Scientist: The target is a head-tail adaptor protein from Gemmobacter, with this sequence: MGVIVQKIPLLDTRTAFDEPTGVTTATGGQITAWAERISGIWAGFRYLRGGEVVLAARLSGKQPAVVTVRLAPETLAIKPHWRLRNLRDGLVYEIKAIVPTADRAFLEITCEATK

The starting design is a 76-residue minibinder: GLREMALKAPELAQMIYNKWVPQGTERGYRLFGKYTDRIYAILDLYHDRAEKGESTEEAKRLMAELREEIIEAVNQ

Backbone model:
Amino acid sequence: MGVIVQKIPLLDTRTAFDEPTGVTTATGGQITAWAERISGIWAGFRYLRGGEVVLAARLSGKQPAVVTVRLAPETLAIKPHWRLRNLRDGLVYEIKAIVPTADRAFLEITCEATK
Amino acid sequence: GLREMALKAPELAQMIYNKWVPQGTERGYRLFGKYTDRIYAILDLYHDRAEKGESTEEAKRLMAELREEIIEAVNQ
Repeated sequence: MGVIVQKIPLLDTRTAFDEPTGVTTATGGQITAWAERISGIWAGFRYLRGGEVVLAARLSGKQPAVVTVRLAPETLAIKPHWRLRNLRDGLVYEIKAIVPTADRAFLEITCEATK
Repeated sequence: GLREMALKAPELAQMIYNKWVPQGTERGYRLFGKYTDRIYAILDLYHDRAEKGESTEEAKRLMAELREEIIEAVNQ
């Protein structure tokens, strides 16, 4: 009873999150545009190295990662079809999954960037 | 530097977490959120001042004061 269950992650990297929007080109085609919905959120990056699937992604020039942010009203708005950007190095990540931690204090975002 | 300030955040958040989050109550989650909001607002201030080449001493002072407040709050 009263068990300590989680070590608080280090959130040392600024990130931004963008929602995709549709844009019709002058020729009538559709392209994806991005609207920034969250700016300047502190996040922790954990770069994945293990497992055959992870290794294959890295050999193809992708960088899989789990990105942790605080669970908050603004981060609850993040959707799997959004993208995230690491504001320190400029890399852009495609979001694959969003899962809250068991203690409901954080969100863990599985994502990939092309290096 | 910013790295040193960022390392203080999980230490302070851990103290608040240990006190209130395991209770599983809505009040405990609100208190955790309240303190972590303040911790990261100070880290934002530090970052913004450092980016502009301005003094970061106010942010350092605020973090030290918040640390003292958190220590008192968790030891009640």

Where do they meet?

Colleague: Binder helices 1 and 2 lie against the target's loop from Val5 to Leu11, its strand residues Asp12, Arg14, Trp42 and Arg70, and another loop from Asp103 to Ala105. All the structures and outcomes here are computed predictions about that interface, not measurements.

Scientist: What does Tyr17Val, in binder helix 1, do?

Colleague: It makes a far poorer predicted binder than the starting design. Tyrosine lies against target Val5, Gln6, Ile8 and Asp103, and hydrogen-bonds to Asp103. Valine keeps only Val5 and Ile8. Binder Phe32 also loses target Ile8, and binder Thr36 its hydrogen bond to Arg70. Valine is probably too short to span this patch.

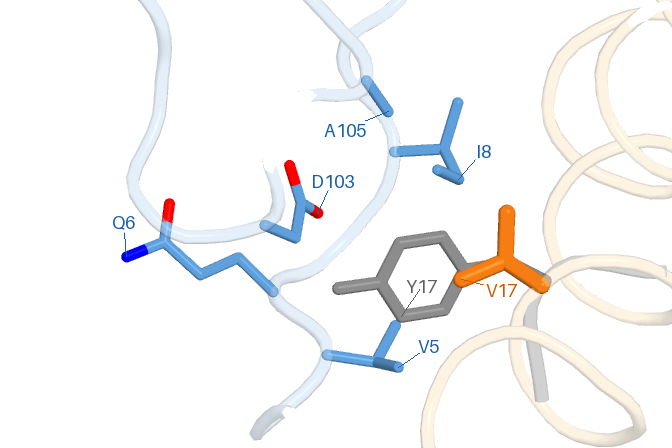
Tyr17Val near target Val5, Gln6, Ile8 and Asp103, with the old side chain gray, the new one orange and target residues blue. Only one of the repeated predictions is pictured each time, with dashes for its possible hydrogen bonds; the text follows the consensus of the predictions, so the two can differ.

Scientist: And Leu7Arg, in the same helix?

Colleague: That mutant is a poorer predicted binder. Leucine rests against target Leu10, which arginine only grazes, and binder Pro10, Ala13 and Phe32 all lose contact with target Ile8. A long, charged side chain seems a poor match for this nonpolar spot.

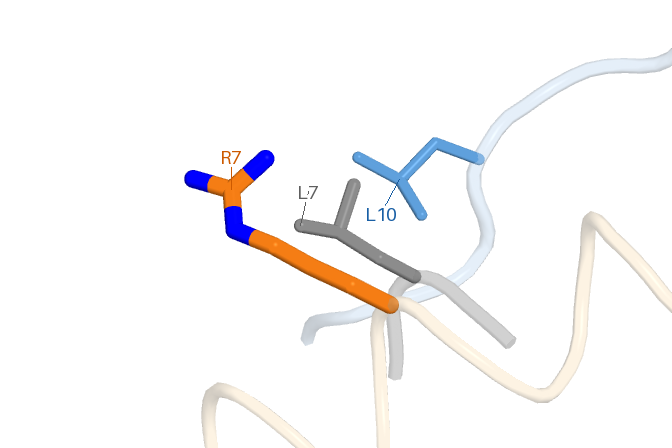
Leu7Arg beside target Leu10.

Scientist: How does Leu43Ile, in helix 2, fare?

Colleague: It is a poorer predicted binder than the start. Both side chains touch target Trp42, so the contacts don't explain the difference. Isoleucine branches closer to the backbone, which may suit the helix or the ring less well.

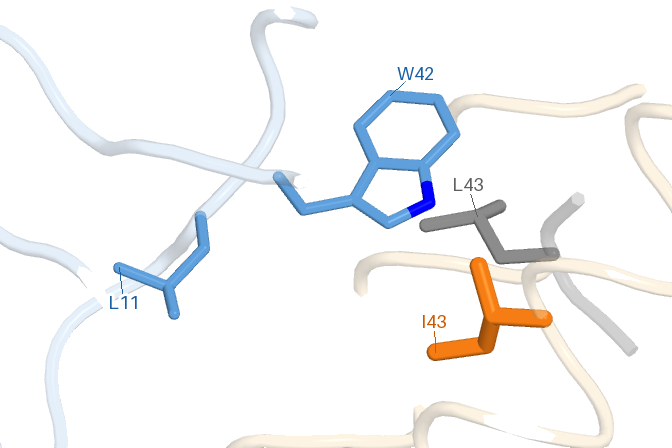
Leu43Ile with target Leu11 and Trp42.

Scientist: What about Ala6Lys, in helix 1?

Colleague: Predicted binding is about the same, and alanine stays. Alanine hardly reaches target Leu10 and Asp12, whereas lysine lies against Asp12 and Trp42 and hydrogen-bonds to the Asp12 backbone. Binder Asn18 gains contact with target Val5, and binder Asp48 a salt bridge to Arg14. However, the lysine sits near the like charge of target Arg88, binder Arg3 loses its salt bridge to Asp12, and binder Leu7 and Pro10 lose Leu10 and Ile8, respectively. The gains and losses plausibly cancel.

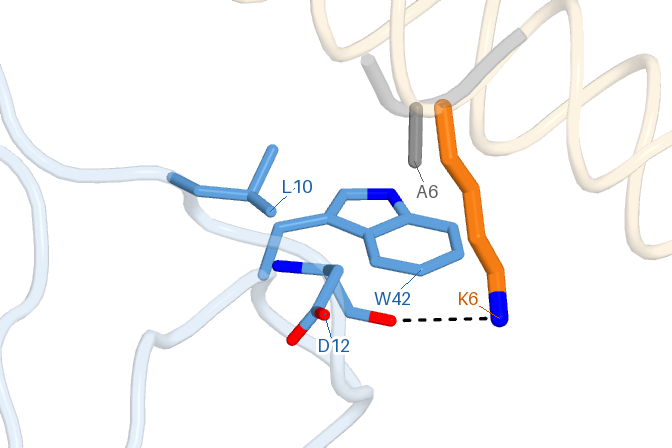
Ala6Lys with target Leu10, Asp12 and Trp42.

Scientist: What happens with Leu7Ile?

Colleague: The result is a poorer predicted binder. Like arginine, isoleucine only brushes target Leu10, and the same binder residues lose target Ile8, although binder Gln14 gains contact with target Lys7. Being nonpolar is apparently not enough here, and leucine's shape may matter.

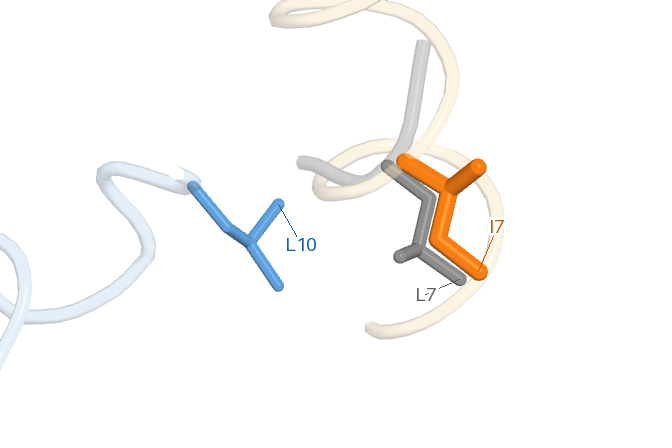
Leu7Ile beside target Leu10.

Scientist: And Gln14Phe, further along helix 1?

Colleague: It is a far poorer predicted binder, with no reliable placement on the target. Glutamine touches target Ile8 and hydrogen-bonds to the backbone of Gln6 and Ile8. Phenylalanine cannot make those bonds, which probably hold the helix in register with the loop.

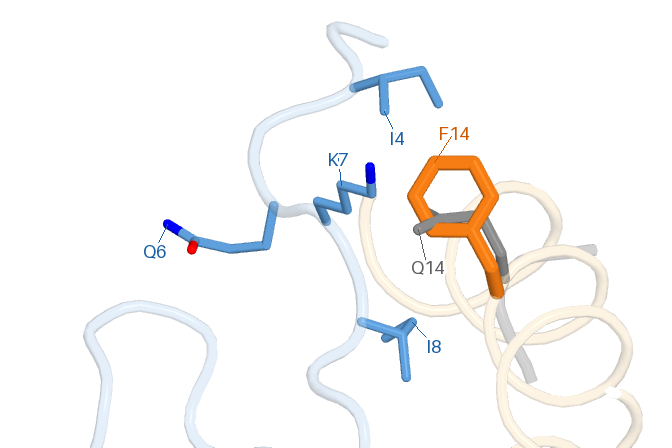
Gln14Phe laid onto the earlier design's pose, near target Gln6, Lys7 and Ile8.

Scientist: What does Leu43Glu give?

Colleague: A much poorer predicted binder, whose position on the target is uncertain. Leucine offers target Trp42 a nonpolar surface. Glutamate would put a charge there instead, and stripping water from that charge is likely to be costly.

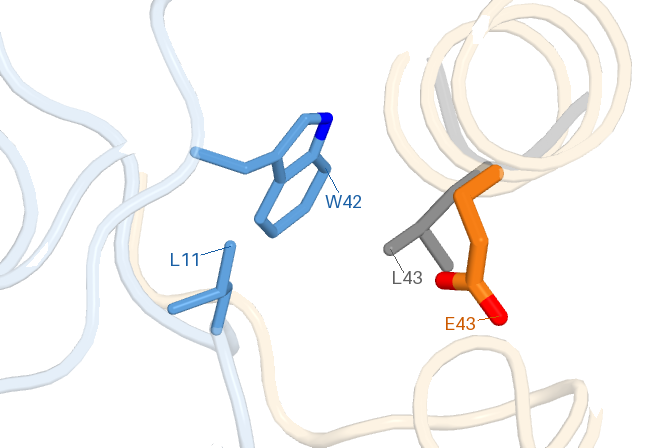
Leu43Glu laid onto the earlier design's pose, near target Leu11 and Trp42.

Scientist: How about Phe32Lys, in helix 2?

Colleague: This is a far poorer predicted binder, and no dependable arrangement of the complex emerges. The phenylalanine ring sits against target Ile8 and Ala105, both nonpolar. A flexible, charged lysine presumably cannot replace that broad, greasy surface.

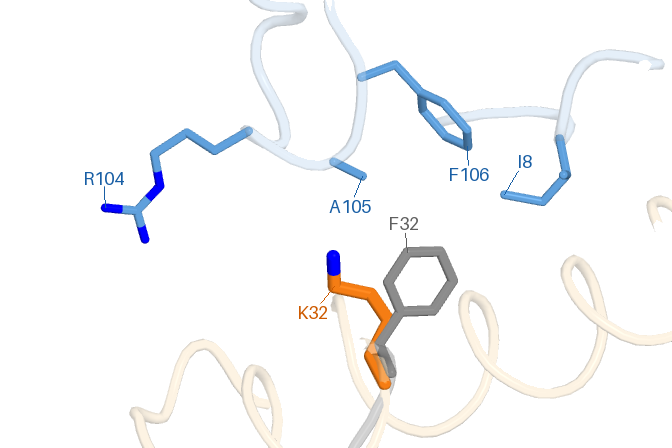
Phe32Lys laid onto the earlier design's pose, near target Ile8, Ala105 and Phe106.

Scientist: What comes of Tyr17Met?

Colleague: It is about as good a predicted binder as the start, so tyrosine stays. Methionine gives up target Gln6 and the hydrogen bond, but still touches Val5, Ile8 and Asp103. Set beside the valine mutant, this suggests that reaching across the patch matters more than having a ring or a hydroxyl.

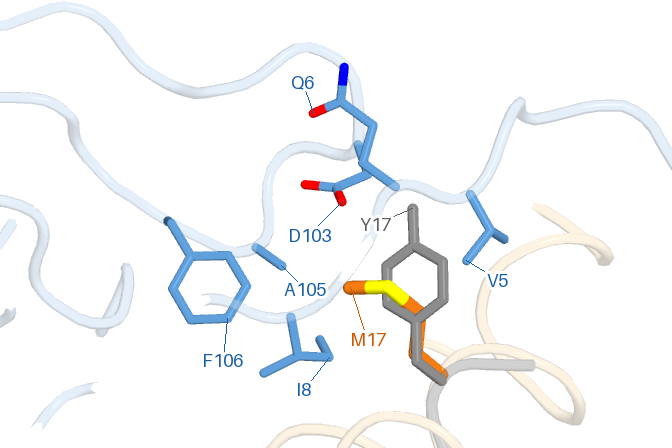
Tyr17Met with target Val5, Gln6, Ile8 and Asp103.

Scientist: And Tyr40Ala, in helix 2?

Colleague: Predicted binding is far poorer, and the mutant cannot be placed with confidence. Tyrosine spans target Leu11, Trp42 and Arg70. Alanine's lone methyl group would probably leave a gap among them.

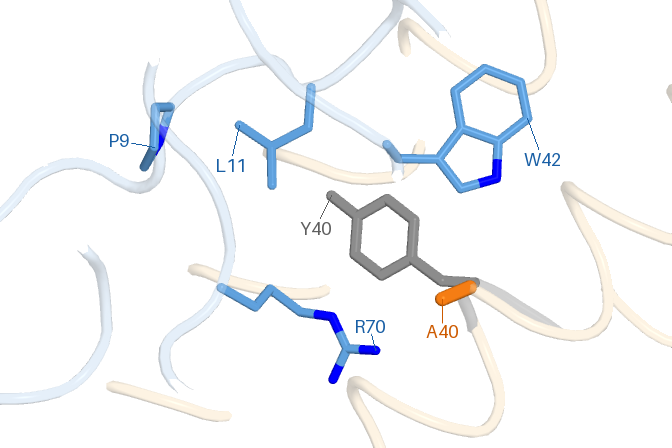
Tyr40Ala laid onto the earlier design's pose, near target Leu11, Trp42 and Arg70.

Scientist: What about Asp37Trp, one turn away?

Colleague: That makes a much poorer predicted binder, without a trustworthy pose. Aspartate forms a salt bridge with target Arg70. Tryptophan both removes the charge and adds bulk, and either could contribute.

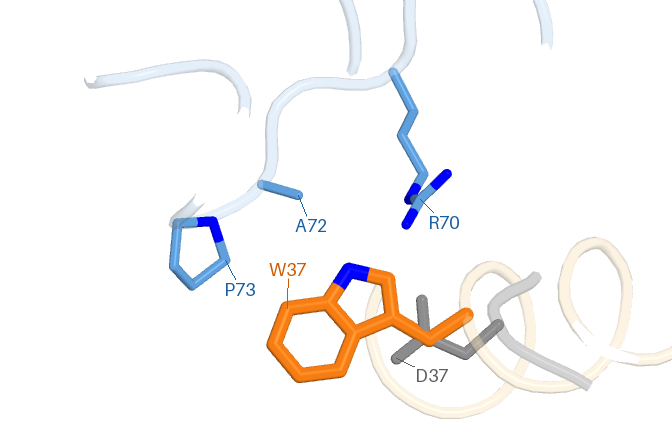
Asp37Trp with target Arg70, Ala72 and Pro73.

Scientist: How does Asp44Pro, also in helix 2, compare?

Colleague: It is a far poorer predicted binder. Aspartate's hydrogen bond to target Trp42 becomes a simple contact. Elsewhere, binder Leu7 loses target Leu10, and binder Pro10 and Ala13 lose Ile8, while new contacts form with target Phe106, Ala105 and Arg70. Proline lacks the backbone hydrogen that a helix relies on, so it may distort helix 2 and shift the interface.

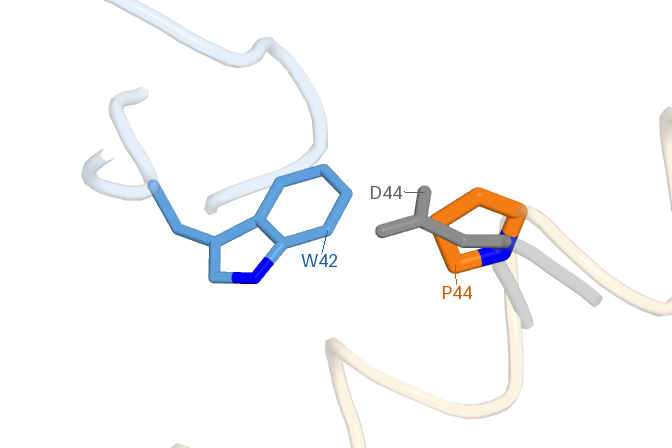
Asp44Pro beside target Trp42, with the old binder laid onto the new pose.

Scientist: What does Ala6Ile do?

Colleague: It gives a better predicted binder and becomes the best design so far. Where alanine made only glancing contact, isoleucine settles against target Asp12 and Trp42. Binder Tyr29 gains packing against target Asp103, though binder Tyr17 and Thr36 lose their hydrogen bonds to Asp103 and Arg70. Isoleucine reaches the same residues as lysine, so its advantage may lie in filling the space without a positive charge.

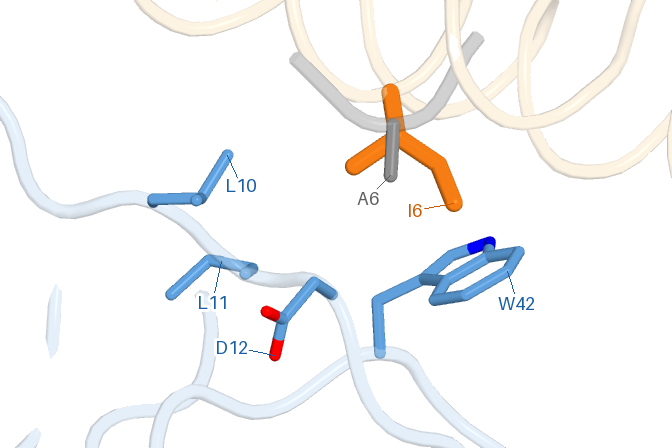
Ala6Ile with target Leu10, Asp12 and Trp42.

Scientist: With Ile6 in place, what about Asp44Glu?

Colleague: This mutant is a better predicted binder, and the change is carried forward. In the Ile6 design, aspartate has a salt bridge to target Arg14 and a hydrogen bond to Trp42. Glutamate keeps only the salt bridge, and binder Phe32 loses a contact with target Phe106, so the contacts don't account for the gain. Glutamate's longer reach or greater liking for helices might.

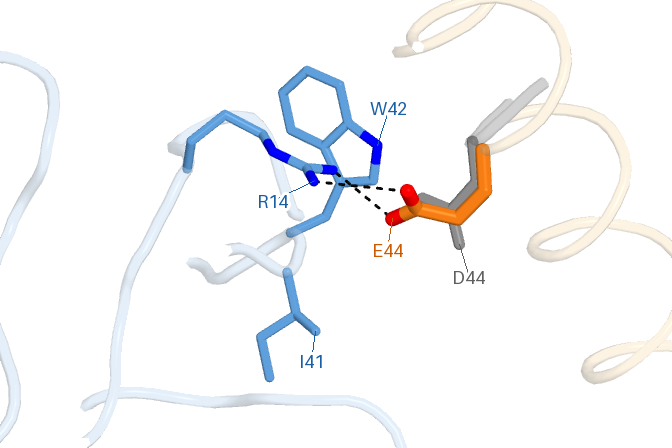
Asp44Glu with target Arg14, Ile41 and Trp42.

Scientist: And Asp37Asn, on top of Ala6Ile+Asp44Glu?

Colleague: It is a poorer predicted binder than the best design so far. The salt bridge to target Arg70 disappears, and asparagine only skims Arg70 and Leu71. Since the size hardly changes, the negative charge is probably what counts, which also fits the tryptophan mutant.

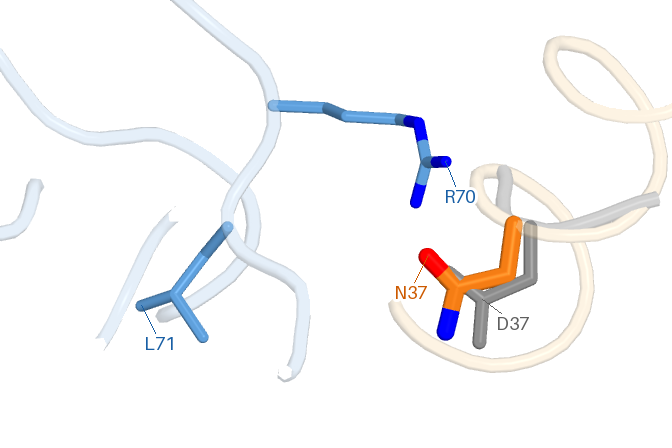
Asp37Asn with target Arg70 and Leu71.

Scientist: What happens with Glu44Pro?

Colleague: A far poorer predicted binder results, and its placement is unresolved. Proline cannot make glutamate's salt bridge to target Arg14. It fares badly in place of either acid, consistent with disruption of the helix as well as loss of the charge.

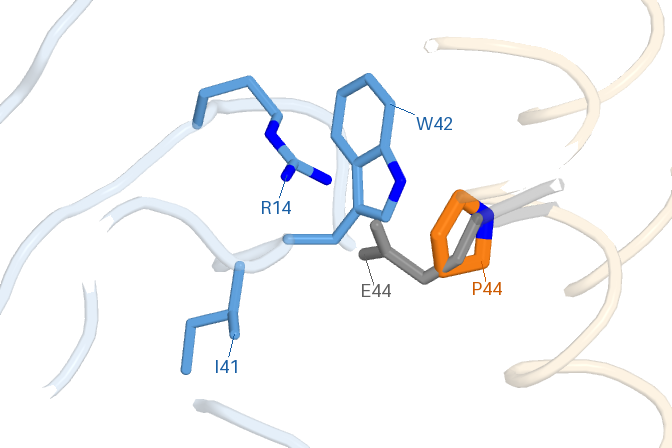
Glu44Pro laid onto the earlier design's pose, near target Arg14 and Trp42.

Scientist: How about Pro10Asn, in helix 1?

Colleague: That is a better predicted binder, and it becomes the best design so far. Proline touches target Ile8 and Leu10, while asparagine keeps Leu10 and hydrogen-bonds to the backbone of target Pro9. Binder Tyr17 regains its hydrogen bond to Asp103 and picks up target Ala105 and Phe106. In exchange, binder Ala13 and Phe32 lose Ile8, and binder Tyr29 no longer leans on Asp103. The new backbone bond may be responsible, and removing a proline may also relax the helix.

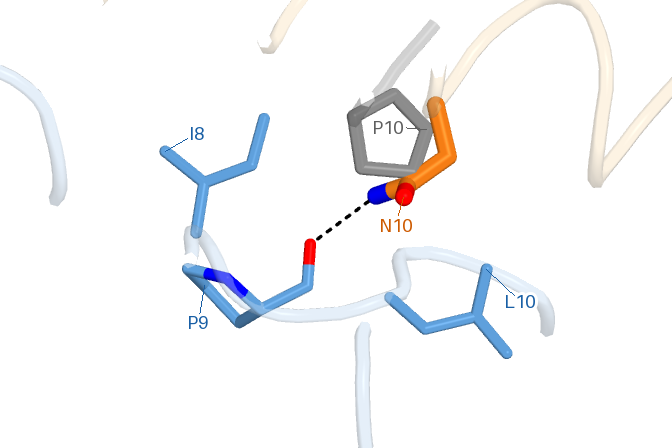
Pro10Asn with target Ile8, Pro9 and Leu10.

Scientist: And Asn18Gln, in helix 1 of that design?

Colleague: Predicted binding is essentially unchanged, so asparagine stays. Both amides rest against target Val5, and the extra length appears to add nothing.

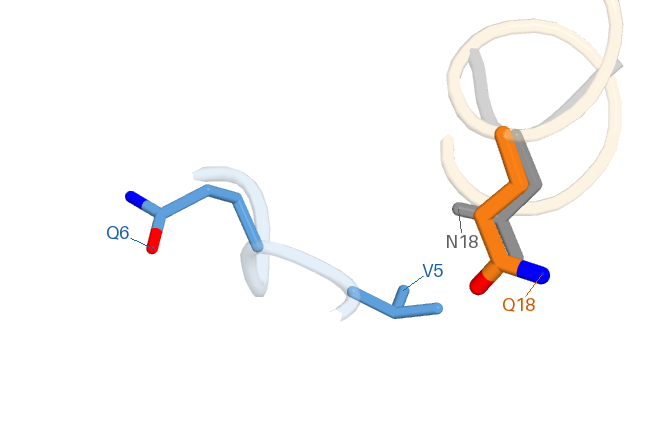
Asn18Gln with target Val5 and Gln6.

Scientist: Which design is best overall?

Colleague: Ala6Ile+Pro10Asn+Asp44Glu, a far better predicted binder than the start, with a confidently modelled interface.

Its sequence is: GLREMILKANELAQMIYNKWVPQGTERGYRLFGKYTDRIYAILELYHDRAEKGESTEEAKRLMAELREEIIEAVNQ

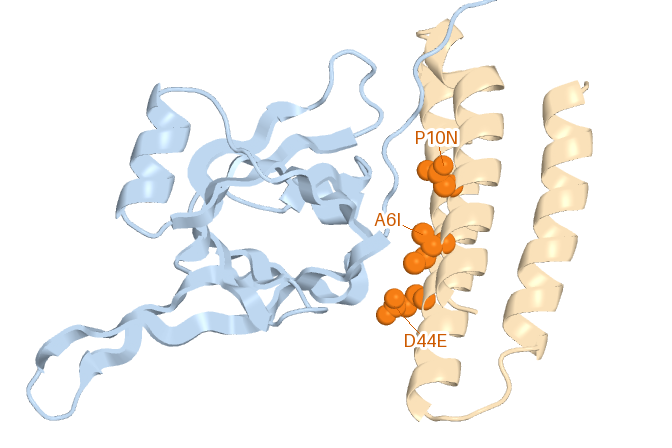
The whole final complex, with the target pale blue, the binder pale orange and the side chains of Ala6Ile+Pro10Asn+Asp44Glu as orange spheres.

Scientist: So what does this target want from a binder?

Colleague: The predictions favor nonpolar cover around target Trp42, from a large ring at binder position 40, leucine at 43 and isoleucine at 6, with binder Leu2 and His47 alongside. They also favor acids facing the target's arginines: aspartate at 37 for Arg70 and glutamate at 44 for Arg14.

Along the target's loop from Val5 to Leu11, they favor amides that can hydrogen-bond to its backbone, namely binder Asn10 and Gln14. Position 17 does best with a side chain long enough to reach from target Ile8 to Asp103, such as tyrosine or methionine, and position 32 with phenylalanine against target Ala105. Leucine is preferred at 7 in the starting design, although its contact with target Leu10 is not evident in the final one.

The predictions argue against shrinking binder positions 17 or 40, putting lysine at 32 or glutamate at 43, removing the amide at 14 or the charge at 37, and placing proline at 44. Even isoleucine for leucine, at 7 or 43, gives a poorer predicted binder, so shape seems to matter along with chemical class.